# Mutating a nanobody against a FinO-like protein

The target was a bacterial fertility inhibition FinO-like protein.

Target sequence: MPVVGKMEVIIKISEFPEDVKTITNNWKEFVVEADGKQITITAKPKMFNKIEQAKQQFPQWVAAINGKIGDMDEKGFSLVDASIQVFEKKPKPEAATQLAS

Starting nanobody, numbered sequentially along the chain: QVQLQESGGGLVQAGGSLRLSCAASGSISSMNFMGWYRQAPGKQREFVAISAGDWTYDAGSVKGRFTISRDNAKNTVYLQMNSLEPEDTAVYYCNVNTSDDEYWGQGTQVTVSA

Folding the sequences together gives this model.
Amino acid sequence: MPVVGKMEVIIKISEFPEDVKTITNNWKEFVVEADGKQITITAKPKMFNKIEQAKQQFPQWVAAINGKIGDMDEKGFSLVDASIQVFEKKPKPEAATQLAS
Amino acid sequence: QVQLQESGGGLVQAGGSLRLSCAASGSISSMNFMGWYRQAPGKQREFVAISAGDWTYDAGSVKGRFTISRDNAKNTVYLQMNSLEPEDTAVYYCNVNTSDDEYWGQGTQVTVSA
Repeated sequence: MPVVGKMEVIIKISEFPEDVKTITNNWKEFVVEADGKQITITAKPKMFNKIEQAKQQFPQWVAAINGKIGDMDEKGFSLVDASIQVFEKKPKPEAATQLAS
Repeated sequence: QVQLQESGGGLVQAGGSLRLSCAASGSISSMNFMGWYRQAPGKQREFVAISAGDWTYDAGSVKGRFTISRDNAKNTVYLQMNSLEPEDTAVYYCNVNTSDDEYWGQGTQVTVSA
């Protein structure tokens, strides 16, 4: 019987994903490369919108992504139904806070 | 649905310490994001610190002074604030992010006097 372990996965990105697909129930699907693996992420529209909002509002930003580990293969794995939190990366002071646009 | 209850704010002199708490109830996992934001009068709300499991991330402006921690058995996140400065005066908001939605507490006032 294998020992019981706990897996914690956080994917961080600072660039808007390419080739975002809209799938069933308007969920968003995109792929991130991390540590040589392809991570397929699915997220509800509200969660993906946080990345869209960050791109529009901040010159630099980070998104942290967590989810339920799904299908796995030799290329990577999926993170299903992701939680996404974004943070502004603060630039030089005169460029801070462009929330109105 | 998630409900959040913050506590631990108050008035403290510069150089002092406070510990904020935020208890979450409802459907939440140890891997969901829980964290803290703050908003001073006349300023935009800013990120302070966040956790998911053992992973944490904090803003550069509070690095070394504030420490986020989490008690997953109680679904509670803490913010230990040390070496407080008047610039830390703000309403501090607990934030929880699940795959379904984002939740905010009512806020707790922290006031740091010179």

All structures and binding outcomes here were computed, and none was tested by experiment.

## Mutant 1

The starting design, the initial reference, received S to T at position 99 in CDR3. The serine had hydrogen-bonded to target D81 and, through its backbone, to target S83. Following this mutation, the binder was predicted to bind about as tightly as the reference, which was retained. Threonine kept the D81 bond, probably because it also carries a hydroxyl, while binder T98 took over the bond to S83.

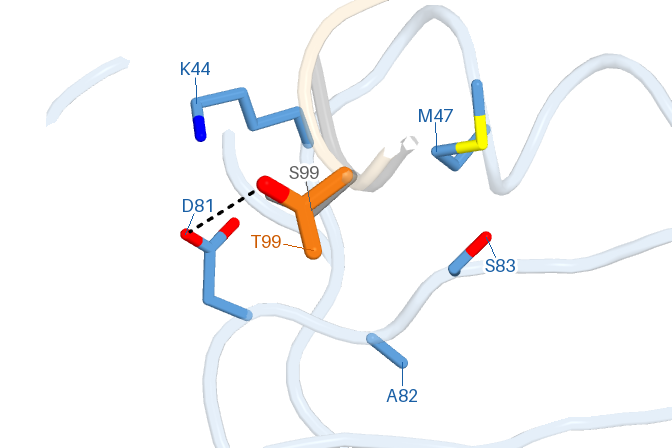
S to T at position 99, with the old side chain gray, the new one orange and target residues, including D81 and S83, blue. Each close-up shows one of several predicted models, with close polar atoms joined by dashes; the description keeps to bonds found in a majority of the models.

## Mutant 2

This mutant combined M to N at position 31 (CDR1), D to E at position 54 (CDR2) and N to G at position 97 (CDR3). M31 had touched target E8, D54 had sat near that same acid, and N97 had contacted target M47 and I84. The predicted verdict was an improved binder, and it became the reference.

N31 and E54 kept their backbone hydrogen bonds, and the close pairing of negative charges disappeared. G97 made little contact, but binder T98 gained a backbone bond to target S83, and binder E102 settled against target K50. Reduced repulsion or a more flexible CDR3 may have helped, though no mutation was tested alone.

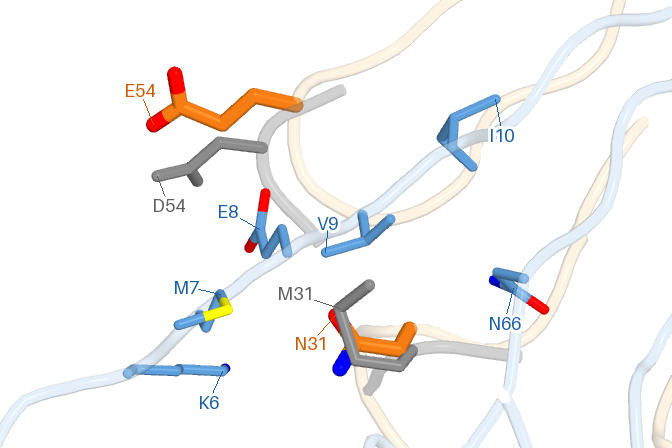
M to N at position 31 and D to E at position 54, near target E8 and N66.

## Mutant 3

T to S at position 98 altered the residue whose backbone bonded to target S83. The modelled interaction lost strength against the reference. Serine only grazed target M47 and S83, suggesting that threonine's branched side chain had helped position the backbone.

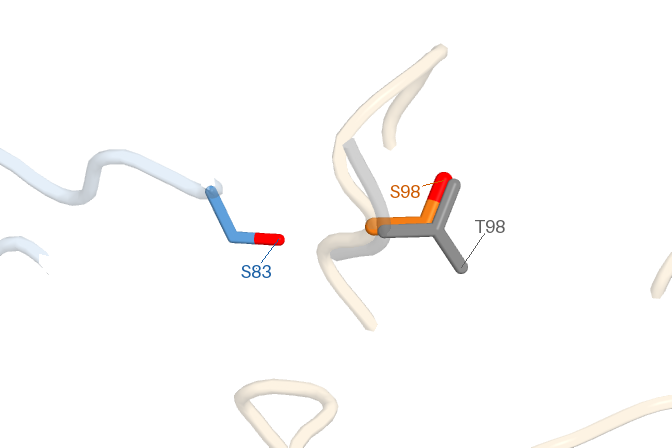
T to S at position 98, beside target S83.

## Mutant 4

The mutations were F to H at position 33 (CDR1), with A to V at position 52 and Y to D at position 57 (both CDR2). F33 had lain across target I10, A64, N66, S83 and Q85, A52 had brushed I10 and N66, and Y57 had rested on target F87. Predicted affinity fell sharply.

H33 hydrogen-bonded to target S83 and Q85 but left I10 and A64. V52 gained packing, while D57 scarcely reached target F87. Lost nonpolar contact probably outweighed the gains.

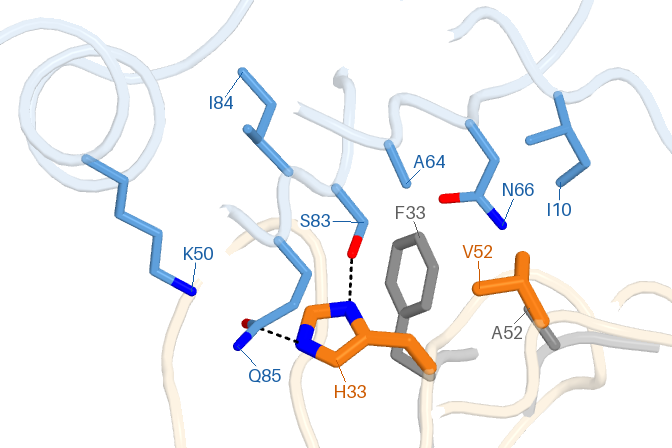
F to H at position 33 and A to V at position 52, with target I10, N66, S83 and Q85.

## Mutant 5

N to G at position 31 accompanied A to I at position 52 and E to D at position 54. The N31 and E54 backbones had bonded to target N66 and E8, respectively, while A52 made only glancing contact. This mutant was computed to be a weaker binder.

I52 pressed against target I10 and N66, but binder F33 lost I10 and the backbone bonds at positions 31 and 98 vanished. The larger residue may have crowded F33.

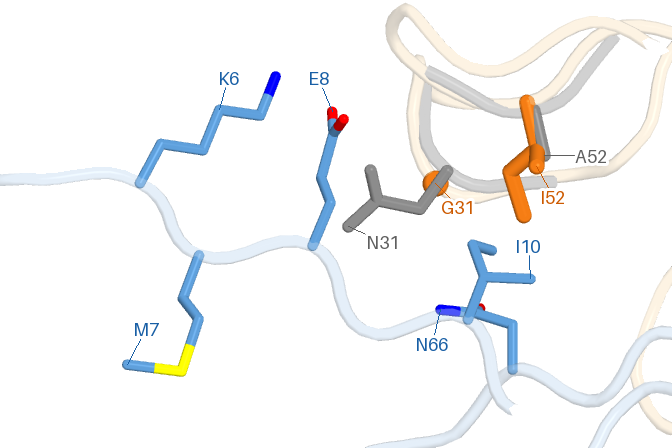
A to I at position 52 and N to G at position 31, with target E8, I10 and N66.

## Mutant 6

The binder received I to E at position 50, D to E at position 100 and D to V at position 101. I50 had leaned on target Q85 and F87, and the CDR3 aspartates had formed salt bridges with target K44 and K46. Modelled in complex, this seemed a far weaker binder.

Both bridges were lost, although E100 still touched target K44. E50 kept the old contacts but placed a charge against an aromatic ring. Either effect could have been costly.

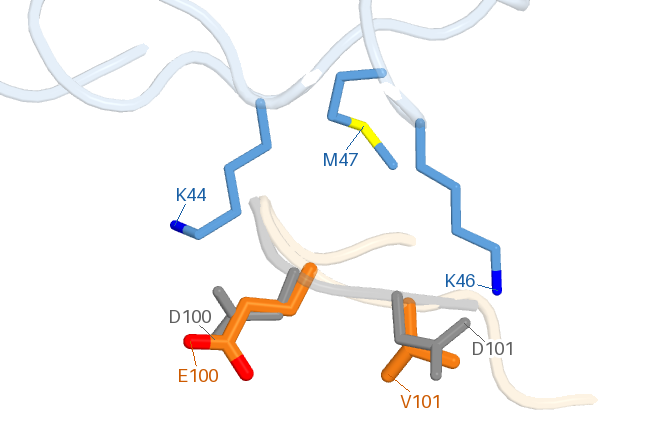
D to E at position 100 and D to V at position 101, with target K44, K46 and M47.

## Mutant 7

F to E at position 33 came with G to L at position 97 and S to Y at position 99. F33 had covered the patch around target A64, G97 had skimmed target S83 and Q85, and S99 had bonded to target D81. Following these mutations, the binder was expected to bind far less tightly. It could not be placed reliably on the target, so no contacts explained the loss.

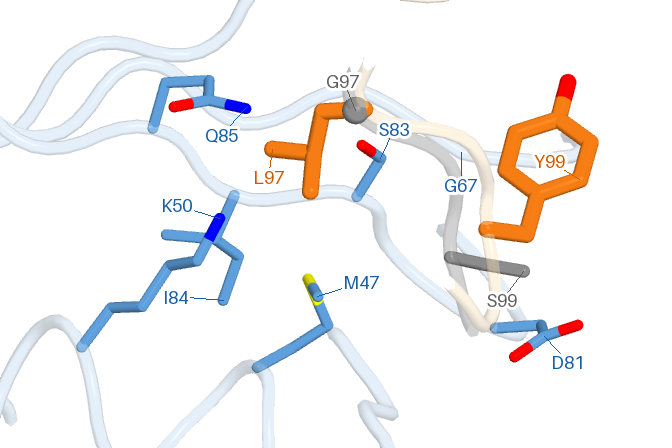
S to Y at position 99 and G to L at position 97, overlaid on the reference pose near target D81, S83 and Q85.

## Mutant 8

W to I at position 55 replaced a CDR2 ring lying against target I10 and A64. The computed verdict was an impaired binder. Isoleucine reached only I10, and binder F33 and I50 lost some packing, despite new contacts elsewhere. A broad ring apparently covered this nonpolar surface better.

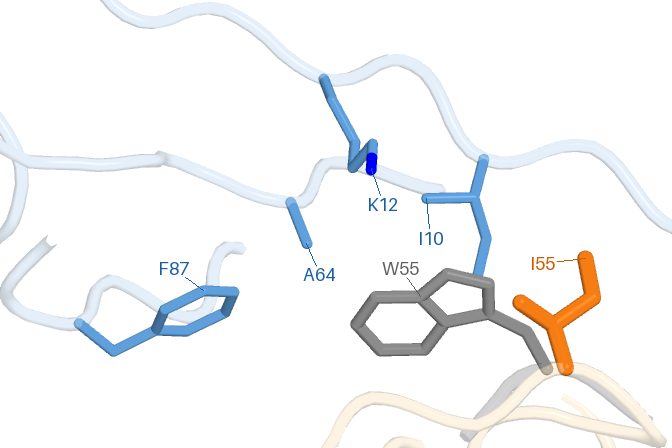
W to I at position 55, with target I10 and A64.

## Mutant 9

G to D at position 97 added a side chain where glycine had lightly touched target S83 and Q85. The predicted interaction lost much of its strength. D97 formed a salt bridge with target K50 and a hydrogen bond to Q85, but binder T98 lost its backbone bond and binder E102 its packing on K50. The new bonds seemingly came at the expense of the loop's fit.

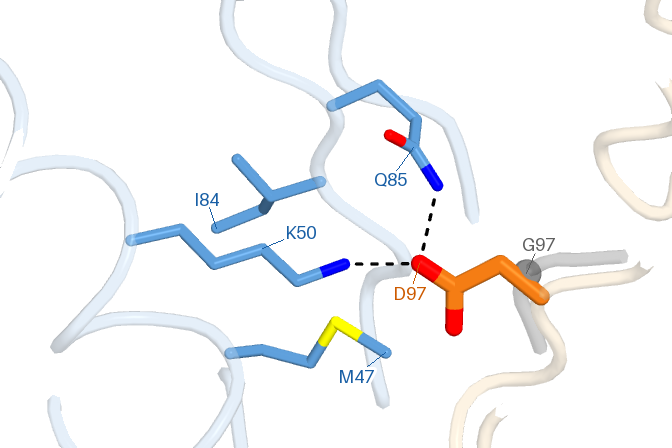
G to D at position 97, with target K50 and Q85.

## Mutant 10

N to M at position 31 and G to N at position 97 restored starting residues, alongside W to F at position 55. N31 had bonded to target N66, G97 had made little contact, and W55 had covered target I10 and A64. With these mutations, modelled affinity fell.

M31 and N97 recovered their original contacts, and F55 additionally reached target K12. Binder T98 and E102 suffered the same losses as in mutant 9, again suggesting that a side chain at 97 disturbed CDR3.

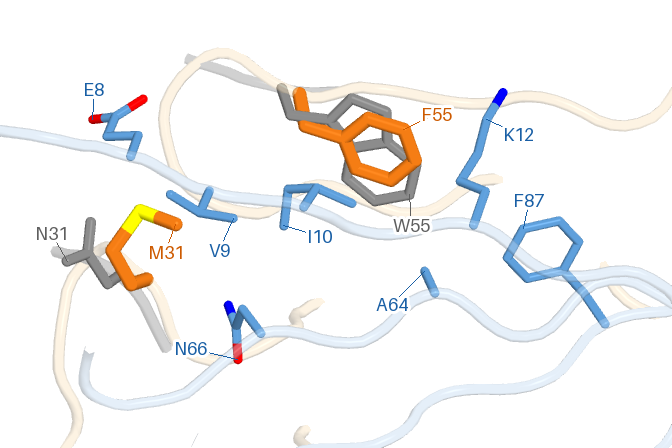
W to F at position 55 and N to M at position 31, with target E8, I10, K12 and A64.

## Mutant 11

G to R at position 53 changed a CDR2 residue that just reached target E8. The mutant was predicted to be a weaker binder than the reference. Arginine formed a salt bridge with E8 but approached target K6, and binder T98 lost its backbone bond. Repulsion from the lysine may have offset the bridge.

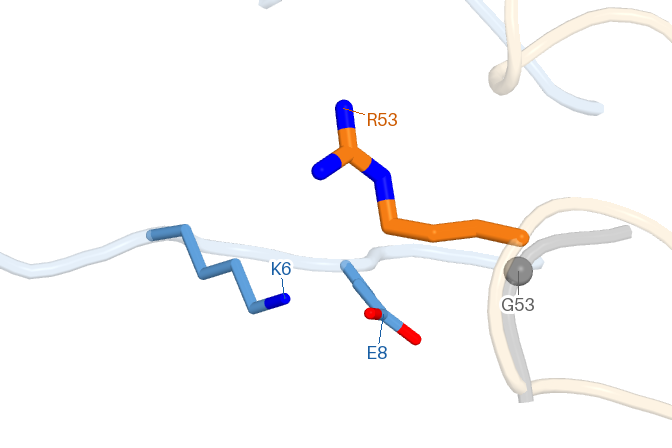
G to R at position 53, with target K6 and E8.

## Mutant 12

E to D at position 102 shortened a CDR3 acid that had lain against target K50 in a salt bridge. In the modelled complex it appeared a stronger binder, and it became the reference. Aspartate kept the bridge and added a hydrogen bond to target Q85, so its shorter reach probably suited both partners.

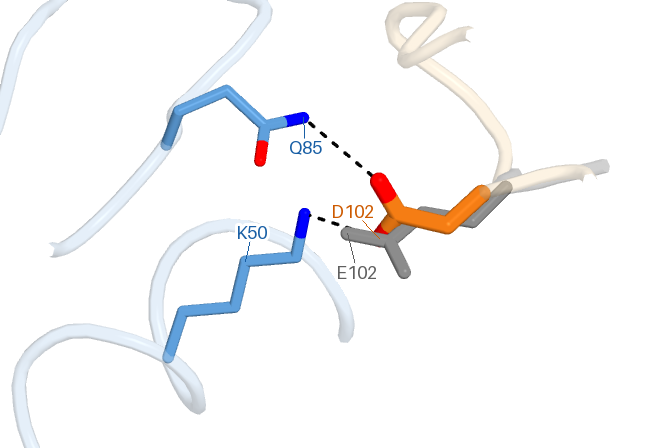
E to D at position 102, with target K50 and Q85.

## Mutant 13

This mutant carried F to E at position 33, A to K at position 52 and T to S at position 98. F33 had covered the patch around target I10 and A64, A52 had bordered it, and T98 had bonded to target S83. It was predicted to bind far less tightly. No dependable complex emerged, though two new charges plausibly suited that partly nonpolar patch poorly.

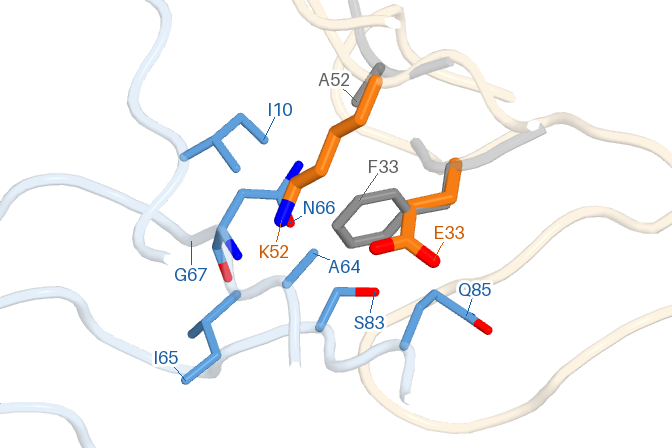
F to E at position 33 and A to K at position 52, overlaid on the reference pose near target I10, A64 and N66.

## Mutant 14

F to W at position 33 joined A to G at position 52 and Y to F at position 57. F33 and, marginally, A52 had met target I10 and N66, while Y57 had touched target V62 and F87. The predicted verdict was a severely impaired binder.

W33 kept its packing and added bonds to target S83, G52 made little contact, and F57 shifted toward target A64, which binder W55 lost. The rings may have competed for space, but the contacts did not clearly explain so large a loss.

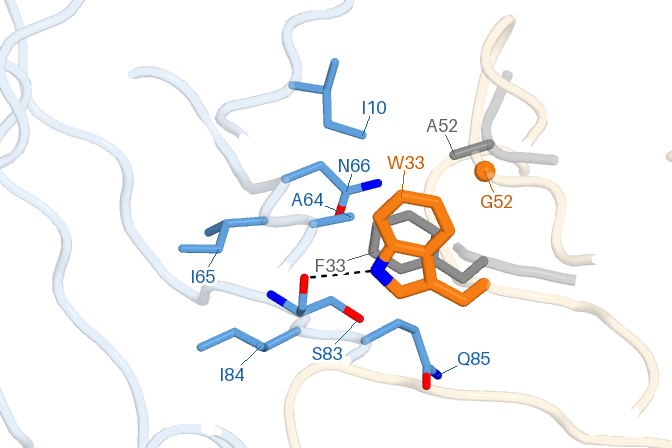
F to W at position 33 and A to G at position 52, with target I10, N66 and S83.

## Mutant 15

F to L at position 33 was the sole mutation, replacing the ring that spanned target I10, A64, N66, S83 and Q85. The computed interaction weakened greatly against the reference. Leucine retained only Q85, implying that this site needed phenylalanine's flat shape as well as its hydrophobicity.

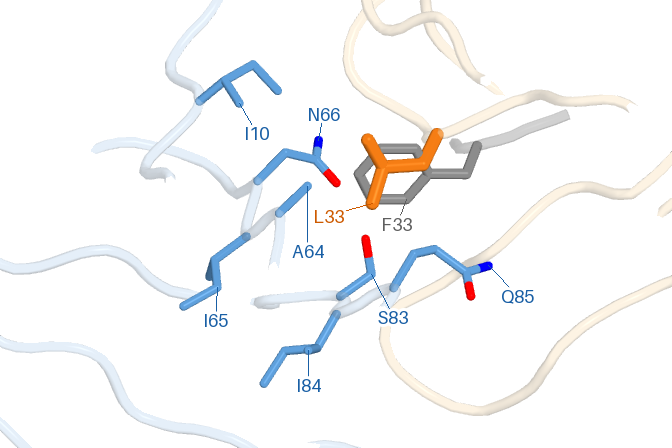
F to L at position 33, with target I10, A64 and Q85.

## Mutant 16

S to T at position 99 was repeated on the current reference, where serine hydrogen-bonded to target D81. Predicted affinity held roughly steady, and the reference stood. Threonine lost that bond but nestled against target D81 and S83, perhaps an even exchange.

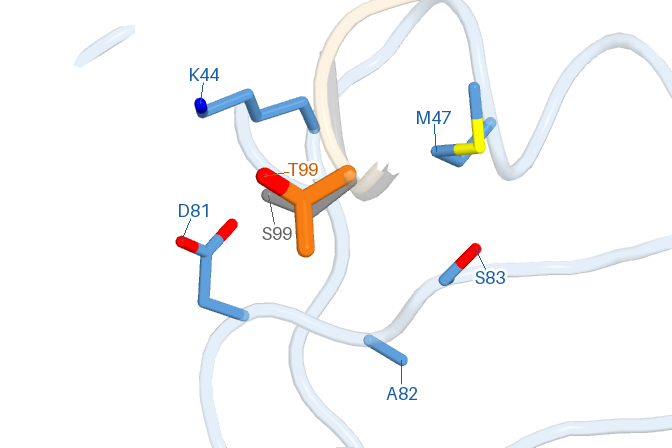
S to T at position 99, with target D81 and S83.

## Mutant 17

The mutations were N to M at position 31, Y to I at position 57 and D to Q at position 102. N31 had bonded to target N66, Y57 had contacted target V62 and F87, and D102 had linked target K50 and Q85. The mutant was expected to be a weaker binder.

The binder shifted on the target, with M31 reaching target E8 and I57 keeping only F87. Neutral Q102 merely touched K50, so the lost salt bridge and hydrogen bond likely contributed.

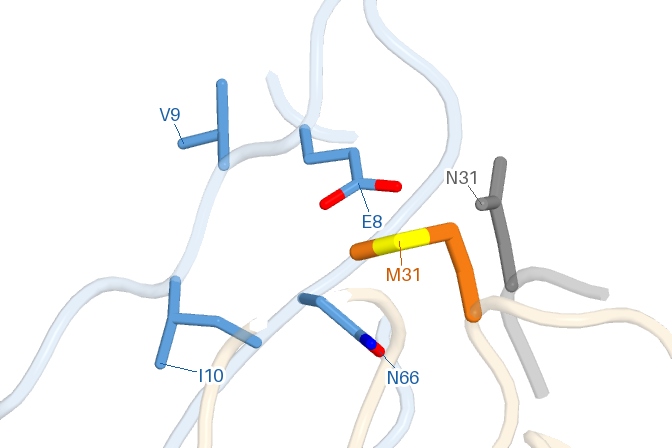
N to M at position 31, with target E8 and N66.

## Mutant 18

G to A at position 53, W to F at position 55 and Y to D at position 57 all lay in CDR2. G53 had grazed target E8, while the rings had covered target I10, A64, V62 and F87. In the model, this seemed a weaker binder.

A53 touched target E8, F55 traded target A64 for K12, and D57 formed a salt bridge with that lysine. The bridge probably could not repay the lost nonpolar packing.

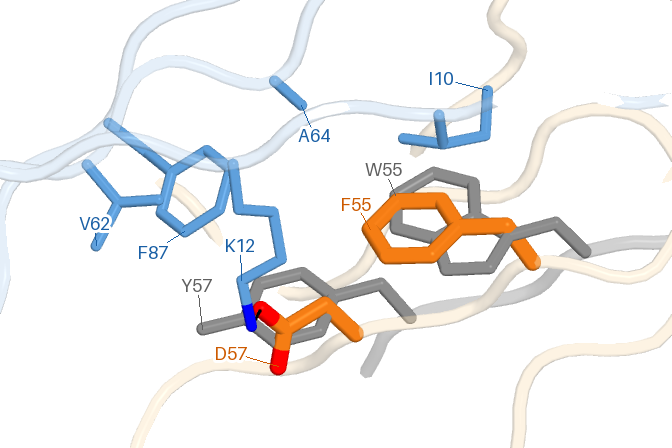
W to F at position 55 and Y to D at position 57, with target I10, K12 and F87.

## What the target wants

The best design was mutant 12, predicted to bind better than the start, with moderate confidence in its interface. It carried M to N at position 31, D to E at position 54, N to G at position 97 and E to D at position 102.

Final sequence: QVQLQESGGGLVQAGGSLRLSCAASGSISSNNFMGWYRQAPGKQREFVAISAGEWTYDAGSVKGRFTISRDNAKNTVYLQMNSLEPEDTAVYYCNVGTSDDDYWGQGTQVTVSA

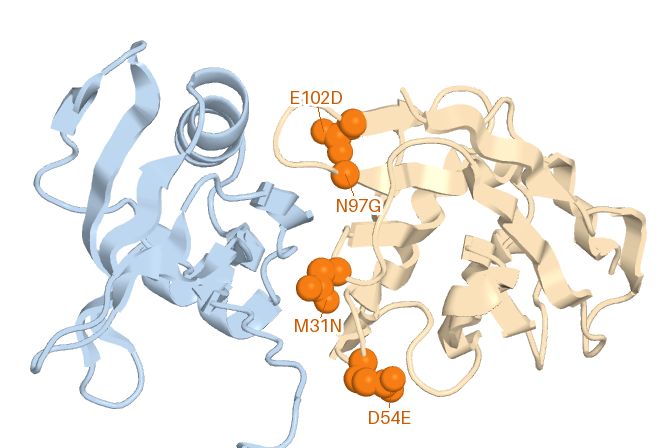
The final complex, with the target pale blue, the binder pale orange and side chains differing from the start as orange spheres.

The predictions favored a largely aromatic binder face over target I10, V62, A64 and F87. Phenylalanine at 33 and tryptophan at 55 had the clearest support, with F47, I50 and Y57 completing the surface. In CDR3 they favored aspartates at 100, 101 and 102, opposite target K44, K46 and K50, along with glycine at 97, threonine at 98 and either serine or threonine at 99. Binder N31 and E54 contributed backbone hydrogen bonds.

The predictions disfavored mutants that placed charges in the nonpolar face, removed CDR3 acids or enlarged positions 52, 53 or 97, even when a new salt bridge formed.